The target is a DUF3168 domain-containing protein.

Target sequence: MSVVRVQADPAPRLADWLETAMPSADIATGVPRNWSYDGRPLVVIADDSGPVQWPVKSDHTIRVTARAAGPDSARTVVRTAVGLLHTAKLTGIVISRSSGGVIGSRDSATSTYIASALMTIHARTEEL

Starting binder sequence: LKSLSKKQIDELIDILDSGEVSEAVVDEIKKIKKEAGITDDTPVTGWNGAALINFVDFIILDALYNGVDPKKDIKEAKKFLKKLKKQQ

Predicted complex (target, then binder):
């Protein structure tokens, strides 16, 4: 009987791990409904997808985005989140040693500052 | 053309038999992949040569960086490599 394999969904696992590693921030895989800054920064782990080497693994560009009250704070938060993620030991997820730089902007709708960085990860396909 | 030779299959089996999990082994697998002409753009269908070297690569990476015991996966990879070698 053939085993069914599926592409991994690494963003929730990365976010769950980061939540325990970075208690100073709220961690999510999308901006929560009605989110506003309450003295705690928000880090969003988003999966921008990438090539699939079926049936073995897929590559994922992970966008790590921080929202905070100031531009330096947002940059520090995202730099910290990325640094912590590079220490993560998650079965079936290999984090590439290379990563993109930090890009900052402002979200005038929430009066917060945004900083983002890209990470590449390799995720093993999963058995159903 | 973008597949593993019998010699390259034997090299991968030897790596797996060694039990070594290290950066040196990762580099050796990368060298074999380059010599075979297998890139990120190489089609991977079923358990062909490209799939198998990517599988071996991931087994070593997962063991090295995540501390996963590779024994079960090594056994499976060797089975497929030997099958592929017979088809050559």
């Amino acid at each position: 009987m053939s085993v069914v394999r599926v592409q991994a969904d690494p963003a929730p696992r990365l976010a769950d791990w980061l939540e325990t590693a970075m208690p100073s921030a709220d961690i999510a895989t999308g901006v929560p409904r009605n989110w506003s800054y309450d003295g705690r920064p928000l880090v969003v782990i988003a999966d921008d997808s990438g090539p699939v080497q079926w049936p073995v693994k897929s590559d994922h560009t992970i966008r790590v985005t921080a929202r905070a009250a100031g531009p330096d704070s947002a940059r520090t938060v995202v730099r910290t989140a990325v640094g912590l993620l590079h220490t993560a030991k998650l079965t079936g997820i290999v984090i590439s040693r290379s990563s993109g730089g930090v890009i900052g902007s402002r979200d005038s709708a929430t009066s917060t500052y945004i900083a983002s960085a890209l990470m590449t990860i390799h995720a093993r396909t999963e058995e159903l | 053309l973008k597949s593993l030779s019998k010699k390259q299959i034997d090299e991968l089996i030897d790596i797996l038999d060694s039990g070594e999990v290290s950066e040196a082994v990762v580099d050796e697998i990368k060298k074999i992949k380059k010599e075979a002409g297998i890139t990120d753009d190489t089609p991977v269908t079923g358990w062909n040569g490209a799939a198998l070297i990517n599988f071996v690569d991931f087994i070593i990476l997962d063991a090295l960086y995540n501390g996963v015991d590779p024994k079960k996966d090594i056994k499976e990879a060797k089975k497929f490599l030997k099958k592929l070698k017979k088809q050559q």

All structures and binding outcomes here are predictions from modeled complexes of target and binder, not measurements.

## Variant 1: F58Q/Y65T

The starting design is our first template, the best design so far, and it has no reliable modeled pose on the target. F58Q/Y65T replaces two aromatic residues in its helix 3 with smaller polar ones. When binding is modeled, the result is a loss relative to the template. The variant has no reliable pose either, so contacts cannot explain the difference.

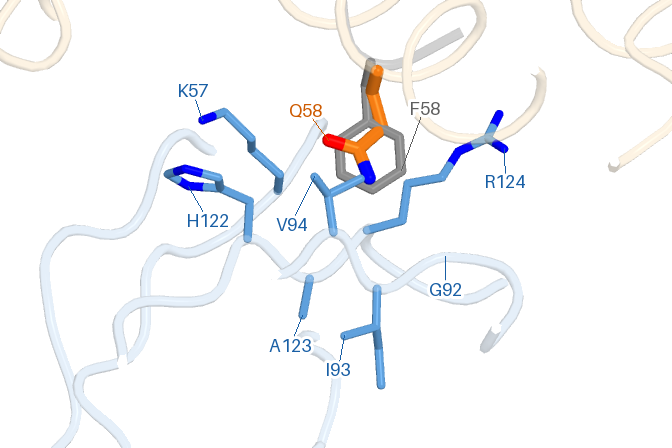
F58Q near target K57, V94, H122 and R124, with the old side chain gray, the new one orange and target residues blue. Each close-up shows one of several predicted models, with close polar atoms joined by dashes; the discussion ignores those that don't recur across predictions.

## Variant 2: V44T/L61Q

V44T adds a hydroxyl to a binder loop, and L61Q puts an amide in helix 3. Neither old residue has contacts we can assign. The predicted effect on binding is strongly favorable, and this variant becomes the template.

A defined pose appears, with binder T44 hydrogen-bonding to the backbone of target W54 and binder Q61 resting against target V94. Threonine keeps valine's branched shape while offering a hydrogen bond, which may anchor the loop, but either substitution could be responsible.

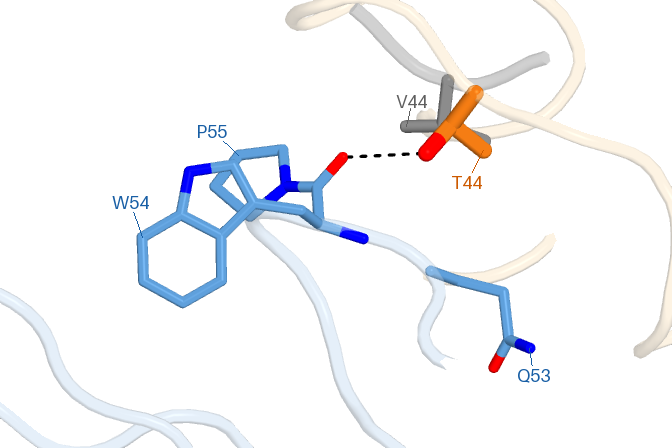
V44T beside target Q53, W54 and P55.

## Variant 3: N54L/I60H

Both substitutions lie in helix 3, where binder N54 grazes target Q53 and V56, and I60 makes no lasting contact. Built from the template, this variant is predicted to be the stronger binder, and both substitutions are carried forward.

Binder L54 now packs against target Q53, and binder D40 gains contact with target H122. H60 stays off the interface. Leucine plausibly fits the methylene groups of Q53 better, though its effect is not isolated.

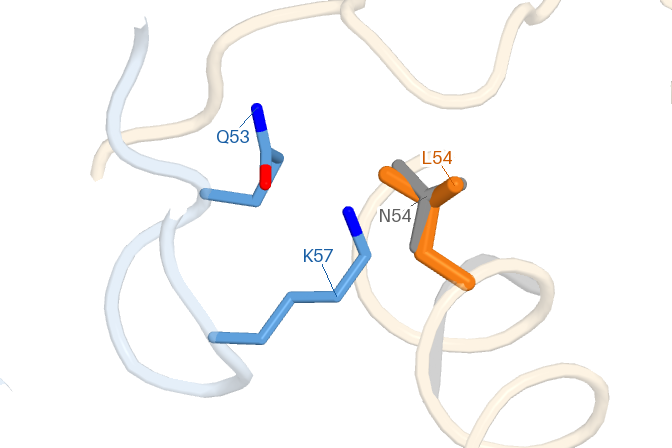
N54L with target Q53 and K57.

## Variant 4: T44Y/T45Y

Two loop threonines become tyrosines. In the template, T44 lies against target Q53 and hydrogen-bonds to the backbone of Q53 and W54, while binder T45 only brushes W54. Modeled binding shows a loss relative to the template.

Y44 keeps the packing but none of the hydrogen bonds, and Y45 adds little. Binder D40 also leaves target H122, although L54 gains packing. Tyrosine probably holds its hydroxyl too far out to stand in for threonine.

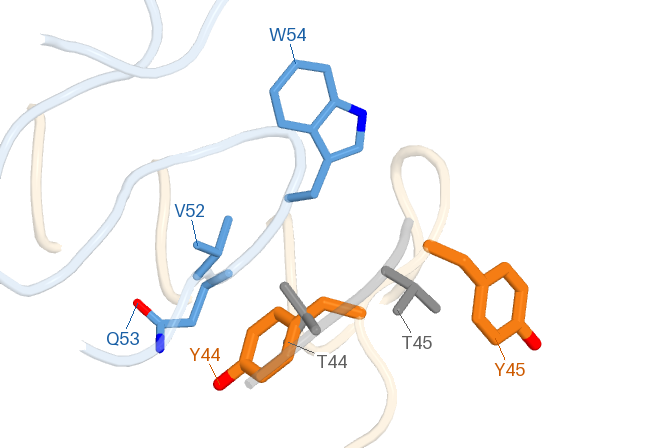
T44Y/T45Y alongside target V52, Q53 and W54.

## Variant 5: G46Y/L54I

G46Y adds a ring where the binder loop makes a main-chain hydrogen bond with target W54. L54I reshapes the side chain lying against target Q53. The computed effect on binding is essentially null, and the template stays.

Y46 loses the hydrogen bond and merely skims target P55, and binder D40 loses target H122. Meanwhile, I54 reaches target Q53, V56 and K57. The broader packing may offset the losses.

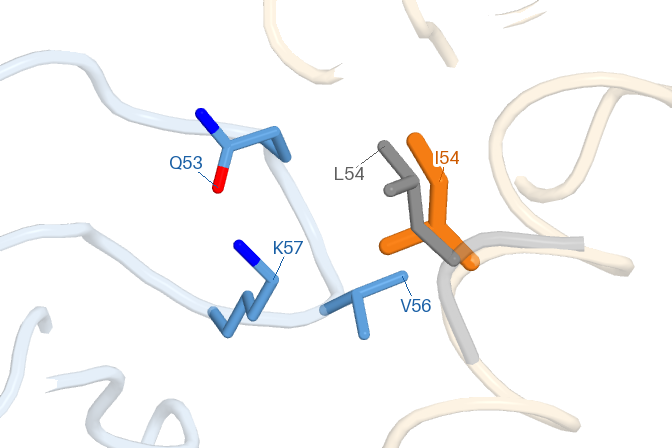
L54I among target Q53, V56 and K57.

## Variant 6: L54F/F58Y

L54F/F58Y enlarges two side chains in helix 3. Binder L54 touches target Q53, and F58 nestles among target K57, G92, V94, H122, A123 and R124. The variant is predicted to be a much weaker binder than the template.

No dependable pose remains. A ring at 54 or an added hydroxyl at 58 may crowd the interface, but we cannot separate the two.

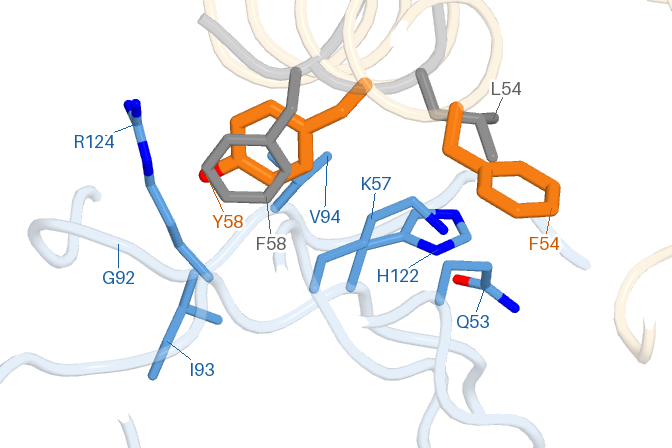
L54F/F58Y with target Q53, K57, V94, H122 and R124.

## Variant 7: D41E/D62L

D41E lengthens an acidic loop residue that sits near the similarly charged target D59. D62L removes a helix 3 carboxylate that hydrogen-bonds to the backbone of target G92. For binding, the prediction is a large loss relative to the template.

The binder no longer settles into a clear position. Leucine's side chain cannot make the G92 bond, and glutamate might increase repulsion from D59, so either could contribute.

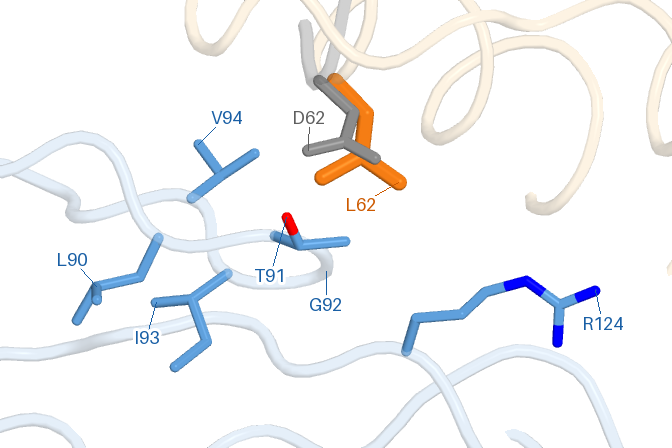
D62L near target G92, I93, V94 and R124.

## Variant 8: D40H/D62T

D40H changes the loop residue resting on target H122, while D62T changes the hydrogen-bond partner of target G92. The expected effect on binding is strongly unfavorable.

The model gives no trustworthy pose. Threonine can form hydrogen bonds, but it may lack the reach or charge needed at 62. The bulkier histidine at 40 is also a suspect.

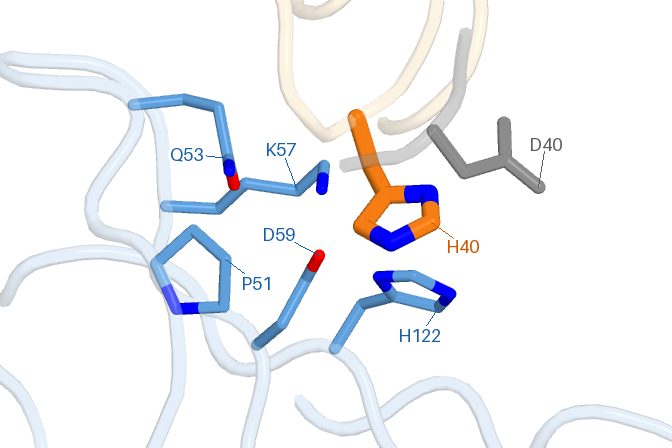
D40H, laid onto the template's pose, with target P51, Q53, K57, D59 and H122.

## Variant 9: T44E/T45V

T44E replaces the hydroxyl that engages the target backbone at Q53 and W54 with a carboxylate. T45V makes its neighbor, only lightly in touch with W54, nonpolar. Toward the target, this variant is modeled as a far weaker binder than the template.

Its placement becomes uncertain. Charged glutamate is longer than threonine and cannot donate a side-chain hydrogen bond, so it probably suits this stretch of backbone poorly.

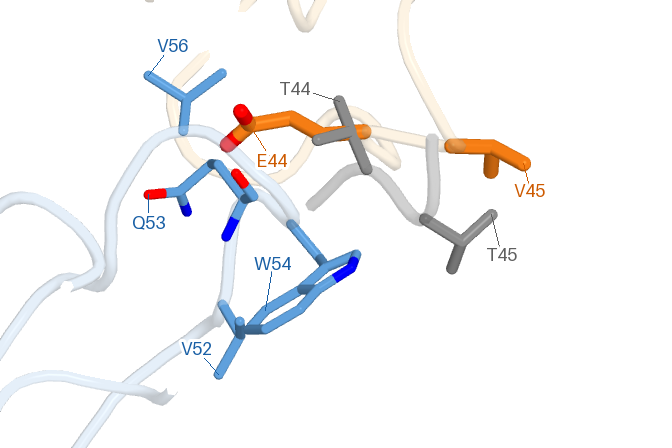
T44E/T45V, laid onto the template's pose, beside target V52, Q53, W54 and V56.

## Variant 10: D40H/N66Y

D40H, at the contact with target H122, now comes with N66Y in helix 3. Binder N66 lies against target K89 and L90 and hydrogen-bonds to the backbone of L90 and I93. When binding is computed, the result is a large loss.

No clear pose survives. Tyrosine is unlikely to reproduce the bonds of a compact amide. However, both variants containing D40H lose their pose, so we cannot blame N66Y alone.

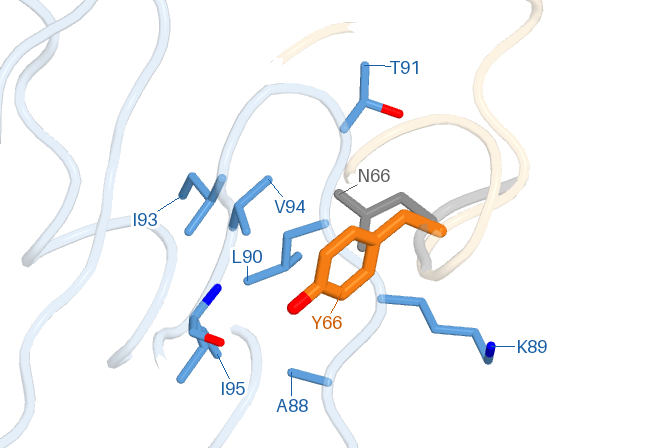
N66Y, laid onto the template's pose, with target K89, L90, T91 and I93.

## Variant 11: T44S/F80R

T44S removes a methyl group from the residue bonded to target Q53 and W54. F80R changes a helix 4 residue with no persistent target contact. The predicted effect on binding is about neutral, and the template is retained.

S44 keeps the packing on Q53 and the hydrogen bonds to W54, though not the bond to Q53. R80 stays clear of the target. This suggests that a small hydroxyl-bearing side chain is what matters at 44.

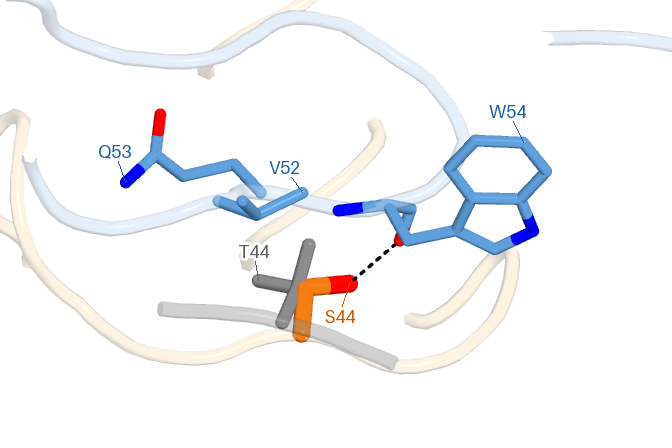
T44S next to target V52, Q53 and W54.

## Variant 12: D40E/F55I

D40E extends the acid that rests on target H122, and F55I removes a helix 3 ring lying against target V56. Compared with the template, the variant is expected to bind much more weakly.

Both contacts persist, but E40 now brings its negative charge close to target D59, while binder D41 is no longer near it. This new repulsion, or poorer coverage of V56 by isoleucine, may contribute, though the contacts do not fully explain so large a loss.

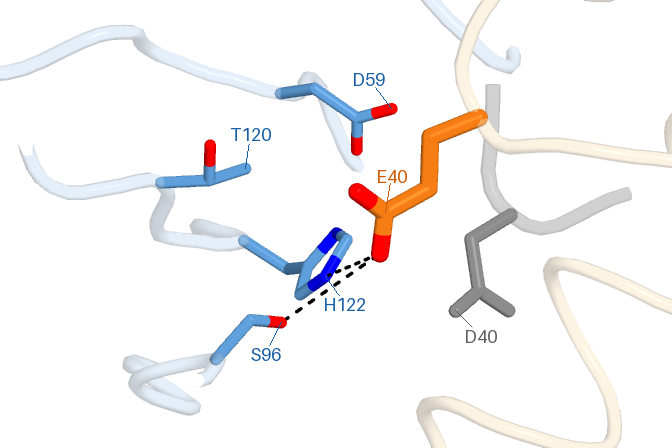
D40E with target D59, S96, T120 and H122.

## Variant 13: A51S/F58I

In helix 3, A51S adds a hydroxyl to a residue that grazes target V56. F58I shrinks the side chain set among target K57, G92, V94, H122, A123 and R124. Modeled binding shows a gain, and this variant becomes the template.

S51 makes only glancing contact with target W54 and V56, and I58 retains K57, H122 and R124. Elsewhere, binder D62 gains packing and a salt bridge with R124, and binder N66 reaches target T91. A smaller hydrophobic residue at 58 may let that charge pair form, although A51S could share the credit.

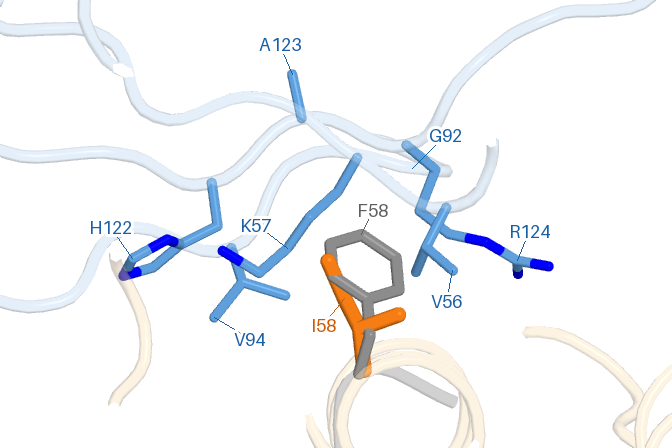
F58I among target K57, G92, V94, H122 and R124.

## Variant 14: N66V/D73S

N66V removes the amide bonded to the backbone of target L90 and I93. D73S removes a helix 4 carboxylate that forms a salt bridge with target R124. The computed effect on binding is strongly unfavorable.

The variant cannot be placed reliably. Valine has no side-chain hydrogen bonds to offer and serine has no charge, so the loss likely reflects the removal of one or both polar anchors.

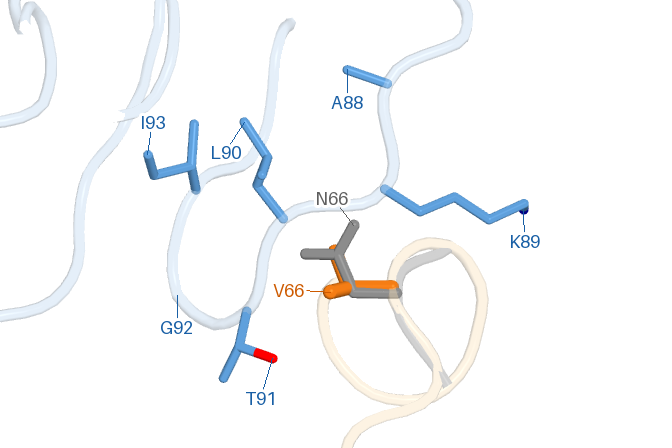
N66V, laid onto the template's pose, near target K89, L90, T91 and I93.

## Variant 15: D41G/Y65M

D41G deletes a loop side chain that skims target P51, Q53 and D59. Y65M changes a helix 3 residue whose backbone hydrogen-bonds to target K89. The variant is predicted to be neither appreciably stronger nor weaker than the template, and it is not kept.

G41 has the same faint contacts, while M65 keeps the bond and adds packing against target V94. A bond made by the main chain needs no particular side chain, which may explain the tolerance at 65.

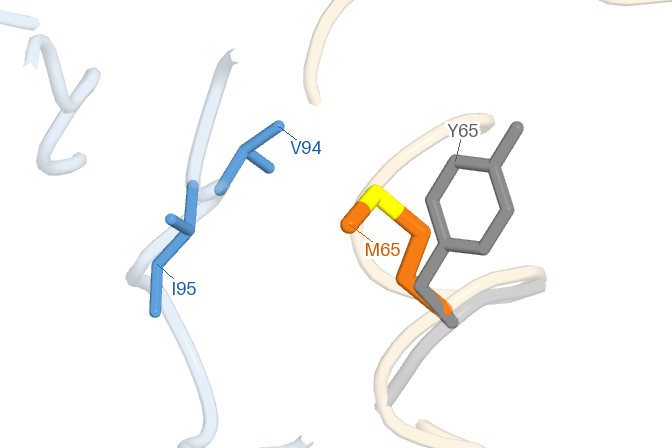
Y65M beside target V94 and I95.

## Variant 16: T42Y/I58E

T42Y enlarges a loop residue that brushes target Q53. I58E puts a charge where isoleucine meets target K57, H122 and R124. The binding prediction is a loss relative to the template.

Y42 remains peripheral. E58 keeps those neighbors and adds a hydrogen bond to H122, but binder D40, D62 and N66 lose packing on target H122, R124 and T91, respectively. An acid looks attractive beside lysine and arginine, yet no salt bridge forms at 58 to repay the likely cost of shedding its water.

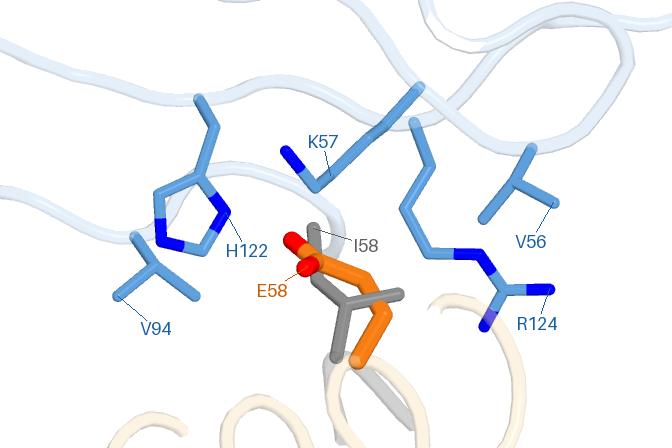
I58E with target K57, H122 and R124.

## Variant 17: P43Y/W47I

P43Y replaces a loop proline in slight contact with target V52 and Q53. W47I shrinks the residue covering target P55 and V56. The modeled effect on binding is strongly unfavorable.

The pose shifts. Y43 packs against target P51, D59 and T120 and hydrogen-bonds to T61 and T120, while I47 meets target Q53 and V56. Binder T44 loses its bonds to target W54. The new contacts apparently do not make up for disturbing the loop's original alignment.

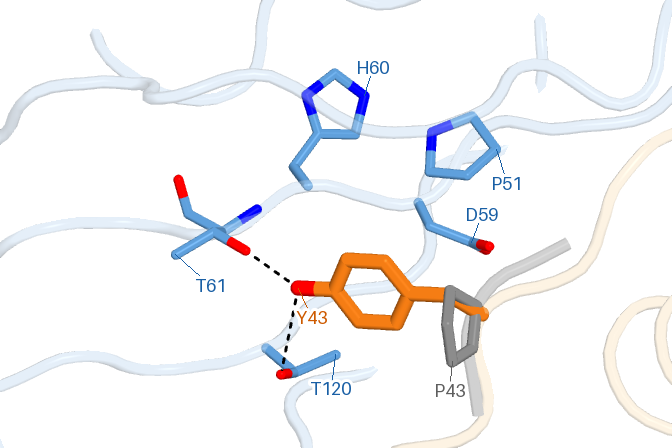
P43Y, with the template laid onto the variant's pose, near target P51, D59, T61 and T120.

## Variant 18: T44A/G46D

T44A removes the hydroxyl from a residue bonded to the target backbone at V52, Q53 and W54. G46D adds an acid where glycine pairs with the main chain of W54. Built from the template, this variant is predicted to be the weaker binder.

A44 still touches Q53, and D46 grazes target W54 and P55, but both positions lose their hydrogen bonds. Even the main-chain bonds disappear, suggesting that these residues help set the loop's shape.

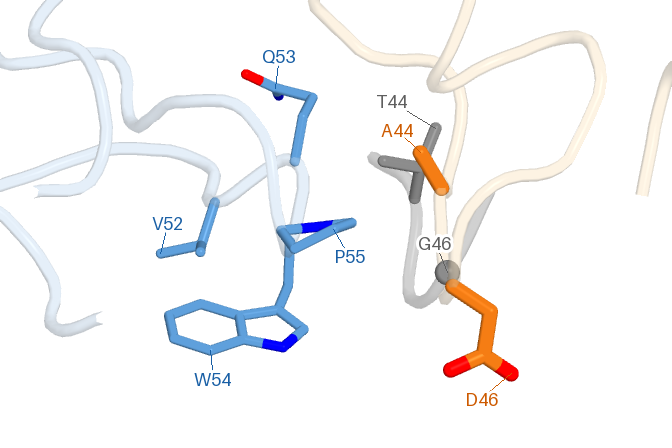
T44A/G46D along target V52, Q53, W54 and P55.

## Variant 19: I59K/Q61N

In helix 3, I59K adds a positive charge at a position just touching target R124. Q61N shortens the amide side chain resting on target V94. When binding is modeled, the result is a large loss relative to the template.

No reliable pose is found. Lysine may repel R124 or compete for its acidic partners, and asparagine may fall short of V94, but neither explanation is tested alone.

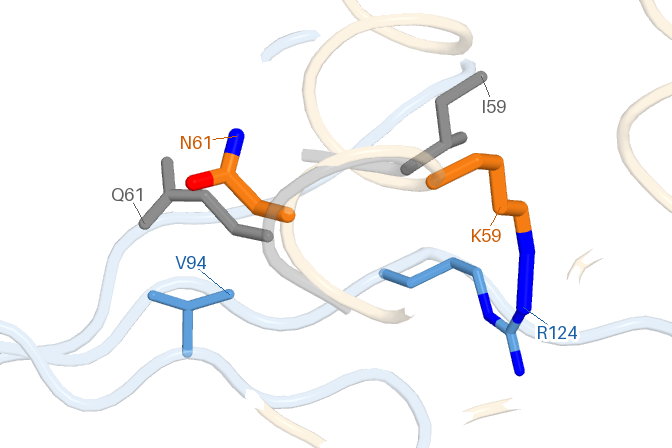
I59K/Q61N with target V94 and R124.

## What the target favors

The best design is variant 13, which carries V44T/A51S/N54L/F58I/I60H/L61Q. It has a confidently modeled interface and is predicted to bind far better than the starting design.

Final binder sequence: LKSLSKKQIDELIDILDSGEVSEAVVDEIKKIKKEAGITDDTPTTGWNGASLILFVDIIHQDALYNGVDPKKDIKEAKKFLKKLKKQQ

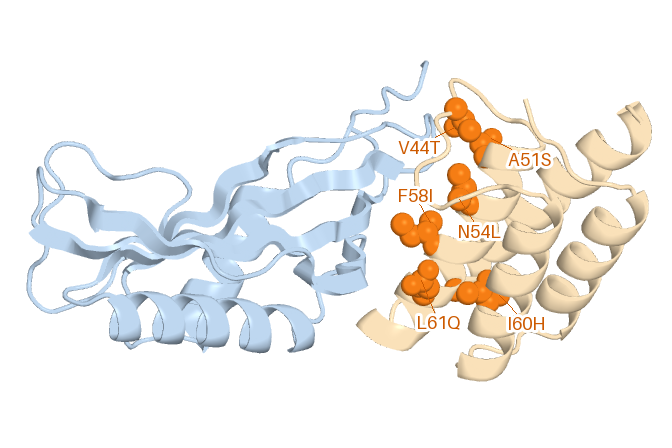
The final complex, with the target pale blue, the binder pale orange and side chains that differ from the start as orange spheres.

Because substitutions come in pairs, the preferences of single positions are inferences. The predictions favor a binder loop that follows the target backbone from V52 to W54, with a small hydroxyl side chain, threonine or serine, at 44. Around it, binder G46 pairs with that backbone, W47 covers target P55 and V56, and binder D40 rests on target H122.

Along helix 3, they favor medium-sized hydrophobic residues: leucine or isoleucine at 54 against target Q53, and isoleucine at 58 against target K57, H122 and R124. Binder F55 and Q61 cover target V56 and V94, respectively. Polar groups complete the interface, with acids at binder 62 and 73 pairing with target R124, and the amide of binder N66 bonding to the backbone of target L90 and I93.

Binder positions 41, 65 and 80 appear more forgiving. The predictions argue against larger residues at 40 or 44, an aromatic ring at 54, polar residues at 58, added positive charge near target R124, and new contacts gained at the expense of the loop's hydrogen bonds to target W54.